# Mutating a minibinder against cytochrome C

Target, cytochrome C: MTAVHAQDQHAQHPTSDHDARVVLELTSSERVMILEEMRMFLTGVQKMTGALGQQDMPAVAEAARDMGQKMVHEVPPALRAKLPMEFRQLGFSVHRDFDQIALDADSLKDVSYSLGQLSATLQKCVACHATYQIQTPALNARH

Starting binder: VTLTPEQIARRRALASAYYDLVESGKVTDDEDEEELFEAYMALRDGPKTDEQVEELEEVLARLR

Folding the sequences together gives this model.
């Protein structure tokens, strides 16, 4: 064991992290884009659930719109071509769901209905995260 | 603005048609993709008038 890998790499993957999920093959910059999208989803869901708790349906719709097609439009074609078809189809479905939630929050103004839609959409997030993974690039070079 | 049930249904159908076209992969020209995107965003985010509906209908009909 060298001082470099013992000190800096102790937080690396425990044996229980043997992960059979499908690895997305991404460059470092593509990984950053995908991880940023995941943080945008977390922020949007937090805002949407906070607004639901306050019965602020305009704010529900605004948070949902931020997670809709606006997010998809910025995906580079080269990245899109690299992603598995099933990954892409699930991702588009999630963005489509959030645009639908925004429309329905504006028109129906029904907290329980919007919450049910969010729950169904989050099942897709769970399914995707159960199927795919992104690995940290180049951290194993210390060997 | 409060939309009638008919107006809500029409907007839902157009949103569905937009997503179906995008997911089909048929629209490959960058200018056409941008035009379609902007028409959809006007429907989603713009004033709740029939003008946005009619514009998206026209673009969808041309690009399908």

All structures and binding changes described here were computed, not measured.

## 1. F to H at position 37

Mutating F to H at position 37, in the binder's second helix, was predicted to disfavor complex formation. F37 had rested against Q69 and H73 of the target, whereas the mutant could not be placed with confidence. The smaller, more polar ring may have covered that patch poorly. The starting design remained the baseline.

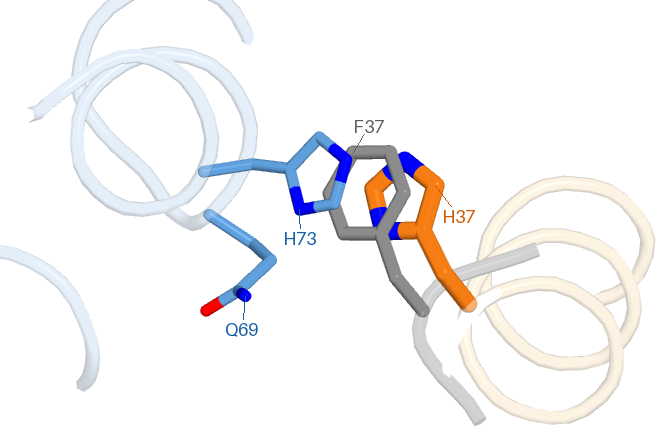
F to H at binder position 37 near target Q69 and H73, with the old side chain gray, the new one orange and target residues blue. Here and below, any dashes link polar atoms that lie close in one sampled model; some don't hold up in repeat predictions, and the text doesn't count them.

## 2. F to M at position 37

With F to M at position 37, the binder was predicted to grip the target less tightly. No reliable binding geometry emerged, and F37 stayed. Since methionine is also nonpolar, hydrophobicity alone seemed insufficient beside target Q69 and H73.

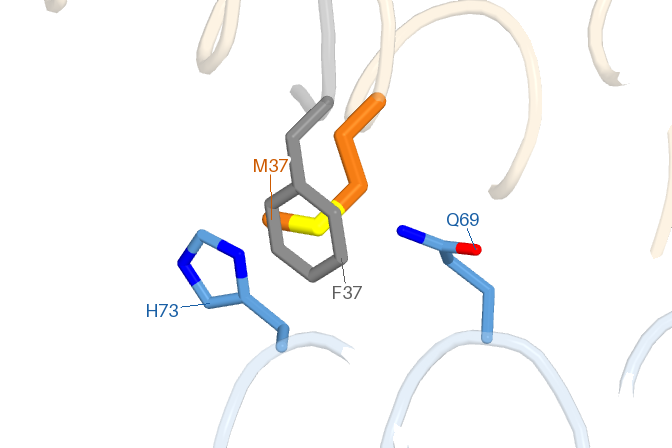
F to M at binder position 37, with target Q69 and H73.

## 3. D to K at position 45

The computed outcome for D to K at position 45, relative to the baseline, was a loss. D45, in the second helix, had formed a salt bridge with target R65. Reversing the charge plausibly introduced repulsion, although the mutant's placement was too uncertain to show it. D45 was retained.

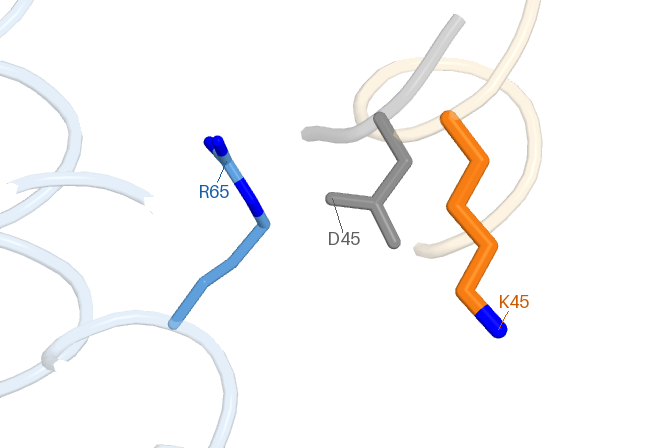
D to K at binder position 45, with target R65.

## 4. R to K at position 12

Predicted binding after R to K at position 12 remained comparable. Lysine preserved the salt bridge from the first helix to target D104, suggesting that either positive side chain could serve. Binder E33 also paired with target R80, without evident benefit, and the mutation was not adopted.

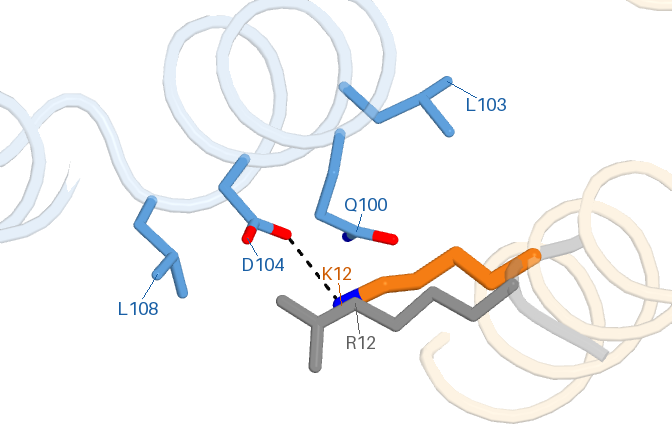
R to K at binder position 12, with target Q100, L103, D104 and L108.

## 5. Y to R at position 19

With Y to R at position 19, modelled binding went down. From the first helix, Y19 had lain against target Q69, R96 and D99 and hydrogen-bonded to D99. The mutant had no well-defined bound arrangement and was dropped. A positive charge beside target R96 may have been unfavorable.

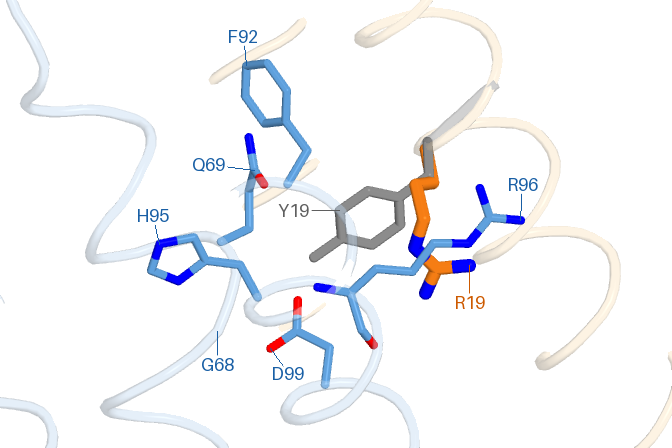
Y to R at binder position 19, overlaid on the baseline pose, with target G68, Q69, F92, H95, R96 and D99.

## 6. D to A at position 45

Predicted affinity for D to A at position 45 was compromised. Alanine removed the carboxylate that had paired with target R65, and the complex became uncertain. Losing that attraction was apparently costly even without charge reversal, and the baseline stood.

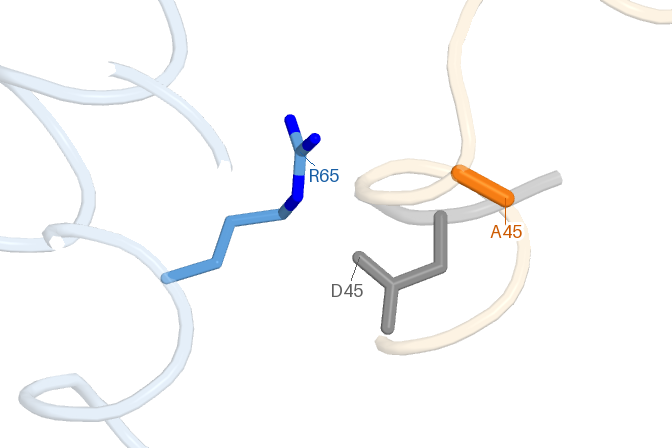
D to A at binder position 45, with target R65.

## 7. D to E at position 45

Mutating D to E at position 45 was expected to disfavor complex formation. Glutamate kept the charge, yet the mutant could not be positioned reliably and was discarded. Together with the lysine and alanine results, this suggested that pairing with target R65 depended on aspartate's shorter reach as well as its charge.

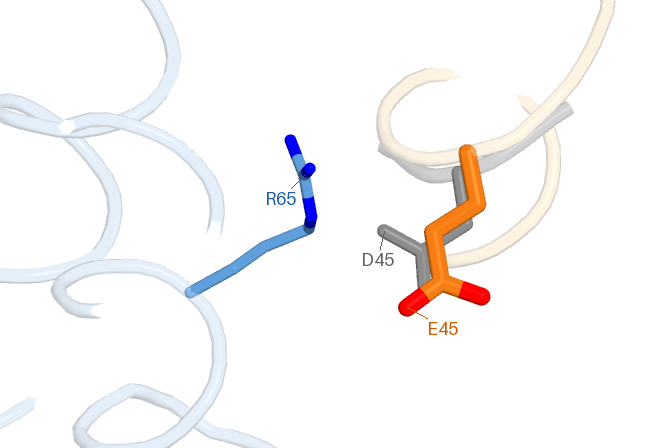
D to E at binder position 45, with target R65.

## 8. R to F at position 12

The binder carrying R to F at position 12 held the target less tightly in the prediction. Its contacts could not be assigned, but phenylalanine has no charge with which to replace the salt bridge to target D104. Lysine's tolerance likewise pointed to a need for positive charge. R12 stayed.

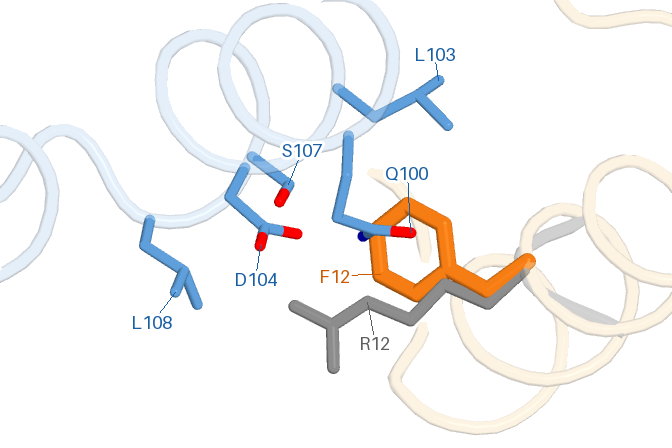
R to F at binder position 12, overlaid on the baseline pose, with target Q100, L103, D104, S107 and L108.

## 9. F to K at position 37

Against the baseline, F to K at position 37 was a predicted loss. Packing against target Q69 and H73 gave way to an ill-defined complex, and F37 was kept. Histidine, methionine and lysine all lack a broad nonpolar ring, which was probably what this surface preferred.

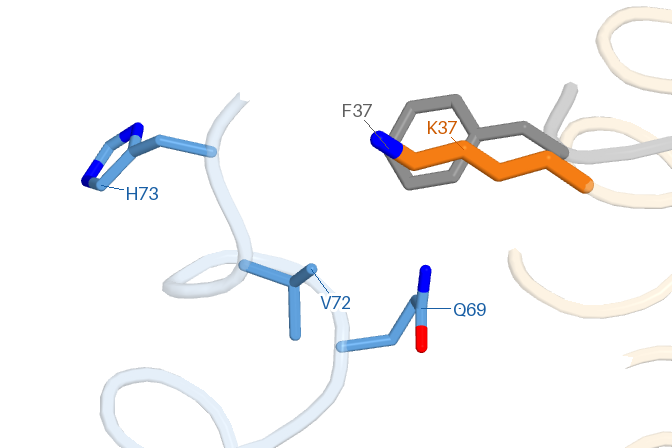
F to K at binder position 37, with target Q69, V72 and H73.

## 10. Y to L at position 40

Computed binding after Y to L at position 40 was much the same. Y40, in the second helix, had touched target Q69 and D99 and hydrogen-bonded to D99, while leucine made no persistent contact. Binder Y18 lost its hold on target Q69, and binder E34 its hydrogen bond to target H73. New packing of binder R44 against target D99 may have compensated. The baseline was unchanged.

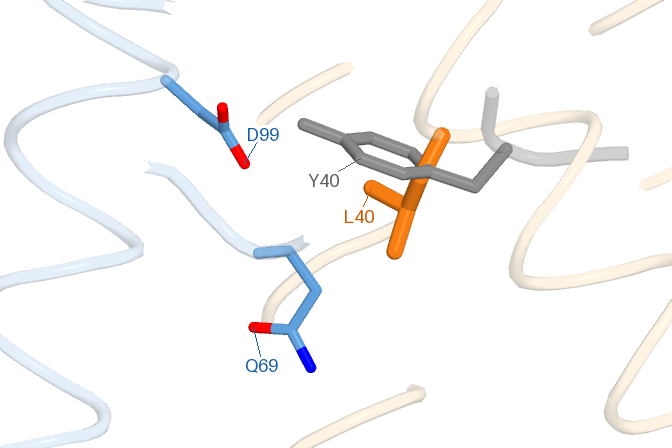
Y to L at binder position 40, with target Q69 and D99.

## 11. L to F at position 43

With L to F at position 43, predicted binding went up sharply. Neither residue at this second-helix position touched the target consistently, so the contacts did not explain the gain. The larger ring might have steadied the binder's own helices. F43 entered the baseline.

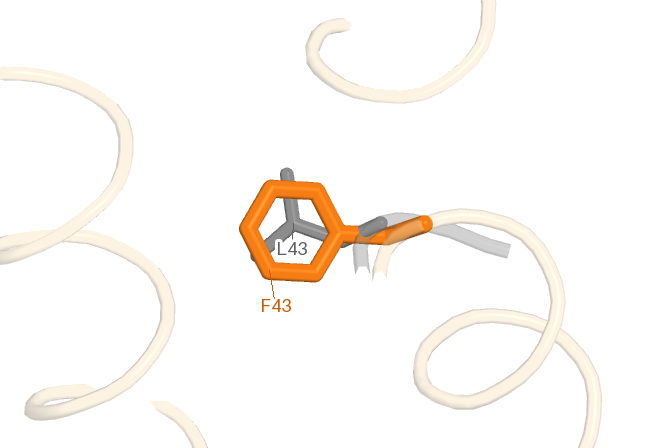
L to F at binder position 43, with no target residue close enough to be drawn.

## 12. A to V at position 15

Predicted affinity for A to V at position 15 was greatly improved. In the first helix, alanine had only grazed target L103, whereas valine settled against target Q100. Binder R11 and R12 now met target L103, and R12 gained a backbone hydrogen bond with target Q100, although binder S16 lost its bond to target R96. The added bulk probably seated the helix more snugly. V15 was carried forward with F43.

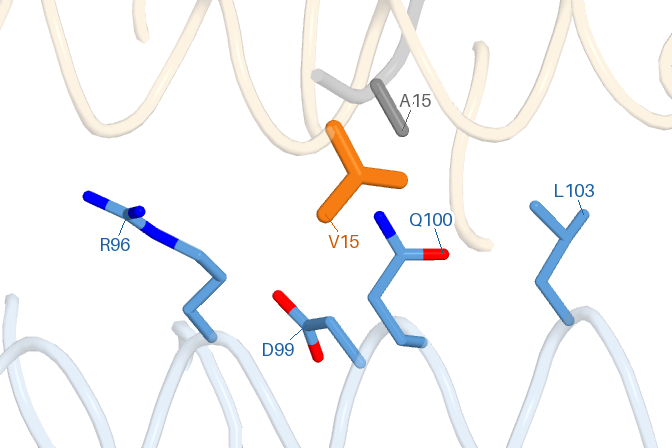
A to V at binder position 15, with target R96, D99, Q100 and L103.

## 13. E to Y at position 23

Mutating E to Y at position 23 was predicted to leave complex formation essentially unaffected. E23, in the first helix, had leaned on target F92 and paired with target R96. Tyrosine kept the F92 contact and added packing and a hydrogen bond with target Q89, but the salt bridges from binder E23 and D20 to R96 disappeared. Gains and losses seemed to cancel, and the mutant was set aside.

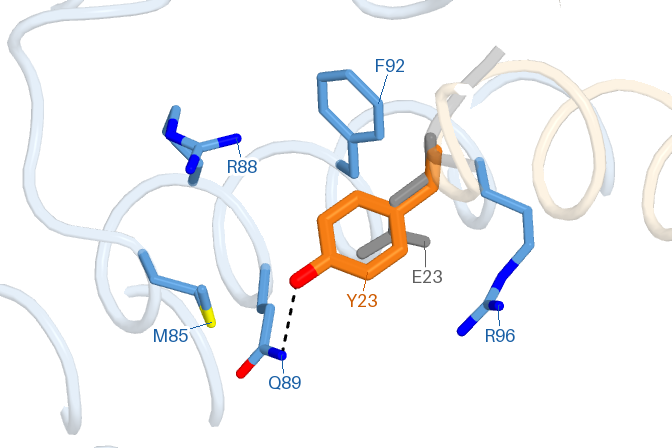
E to Y at binder position 23, with target M85, R88, Q89, F92 and R96.

## 14. R to K at position 44

With R to K at position 44, the modelled binder gripped the target far less tightly. Lysine kept the second helix's salt bridge to target D99 and hydrogen bond to the backbone of target R65. However, it no longer packed against R65, and binder R12 lost touch with target L103. These modest changes only partly explained so large a loss, though arginine's flat guanidinium group may have fitted more precisely. R44 was retained.

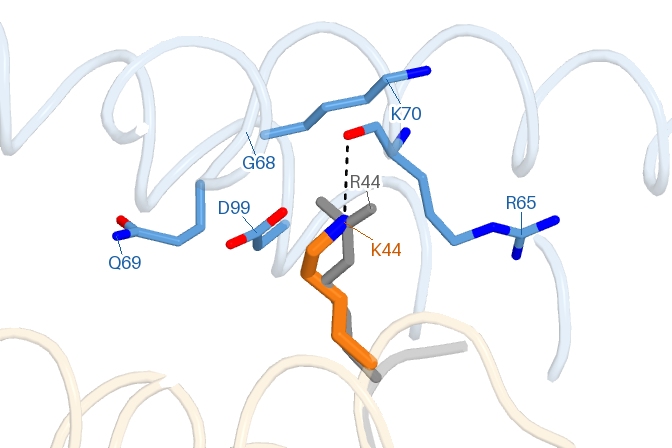
R to K at binder position 44, with target R65, G68, Q69, K70 and D99.

## 15. Y to V at position 19

The predicted outcome for Y to V at position 19, compared with the baseline, was a wash. Valine gave up tyrosine's hydrogen bonds to target D99 and the backbone of Q69 and H95, but nestled against target Q69, F92 and R96. Elsewhere, binder Y18, F37 and M41 lost interactions with Q69, while M41 reached target K70 and binder E33 bonded to target H73. Given arginine's result on the earlier baseline, uncharged packing perhaps mattered more here than the hydroxyl. Y19 stayed.

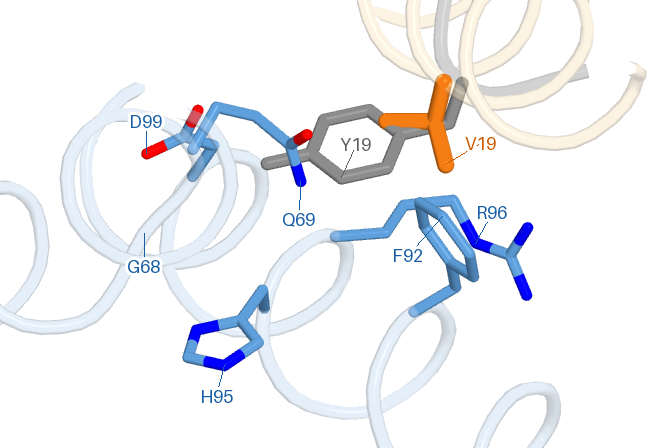
Y to V at binder position 19, with target G68, Q69, F92, H95, R96 and D99.

## 16. D to K at position 20

Modelled binding after D to K at position 20 remained comparable. The first-helix lysine found no lasting partner on the target, and the salt bridges from binder D20 and E23 to target R96 were lost. Those pairs apparently contributed little, as is common for salt bridges exposed to water. The mutation was not kept.

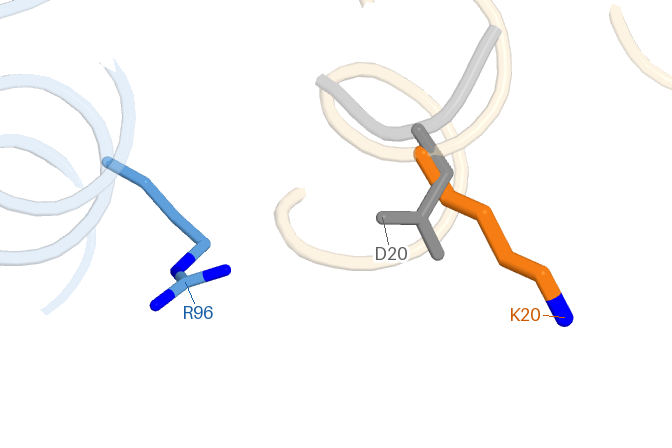
D to K at binder position 20, with target R96.

## 17. V to T at position 15

With V to T at position 15, computed binding went down. Threonine lay against target Q100 as valine had, so the contacts offered no explanation. Exchanging a methyl for a hydroxyl may have imposed a cost for shedding water at a site suited to nonpolar bulk. V15 remained.

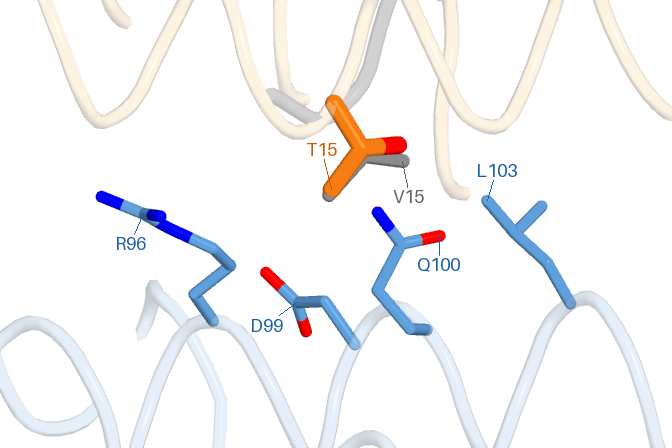
V to T at binder position 15, with target R96, D99, Q100 and L103.

## 18. E to W at position 23

Predicted affinity for E to W at position 23 was improved. Tryptophan gave up the salt bridge to target R96 but spread across target M85, R88, Q89 and F92, while binder Y19 stopped packing against target Q69. The indole reached M85 and R88, which tyrosine had not, and this wider coverage plausibly made the difference. W23 joined the baseline.

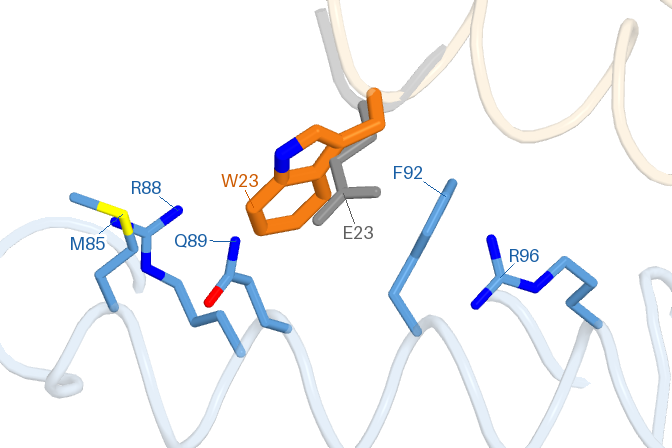
E to W at binder position 23, with target M85, R88, Q89, F92 and R96.

## The final design and the target's preferences

The best design combined V15, W23 and F43. It was predicted to bind far better than the starting binder, with a confidently modelled interface.

Final binder: VTLTPEQIARRRALVSAYYDLVWSGKVTDDEDEEELFEAYMAFRDGPKTDEQVEELEEVLARLR

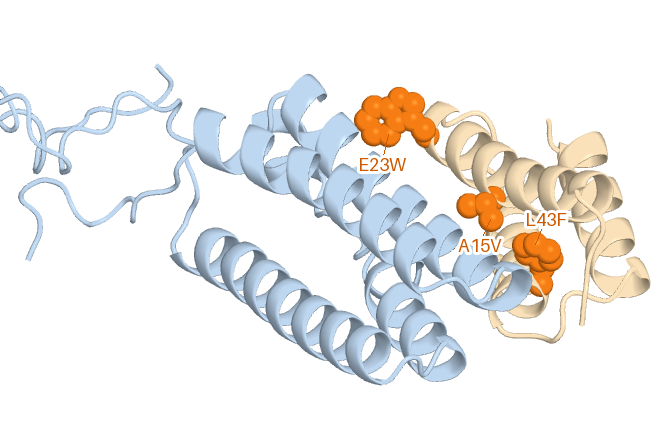
The final complex, with the target pale blue, the binder pale orange and the side chains that differ from the start as orange spheres.

On the binder's first helix, the predictions favored a positive charge at position 12 facing target D104, nonpolar valine at 15 against target Q100, and tryptophan at 23 over the target patch around F92. Position 19 accepted tyrosine or valine. On the second helix, they favored phenylalanine at 37 beside target Q69, arginine at 44 between target R65 and D99, and phenylalanine at 43 despite its lack of steady target contact. Aspartate was preferred at 45 in the starting design, although its salt bridge was not among the final contacts.

The salt bridges to target R96 and the hydroxyl of binder Y40 appeared dispensable. The changes to avoid, according to the predictions, were removing the charge at binder position 12, adding polarity at 15, placing arginine at 19 and replacing the phenyl ring at 37. Even the charge-preserving exchanges to lysine at 44 and glutamate at 45 were disfavored, suggesting that this part of the target selected for side-chain shape as well as charge.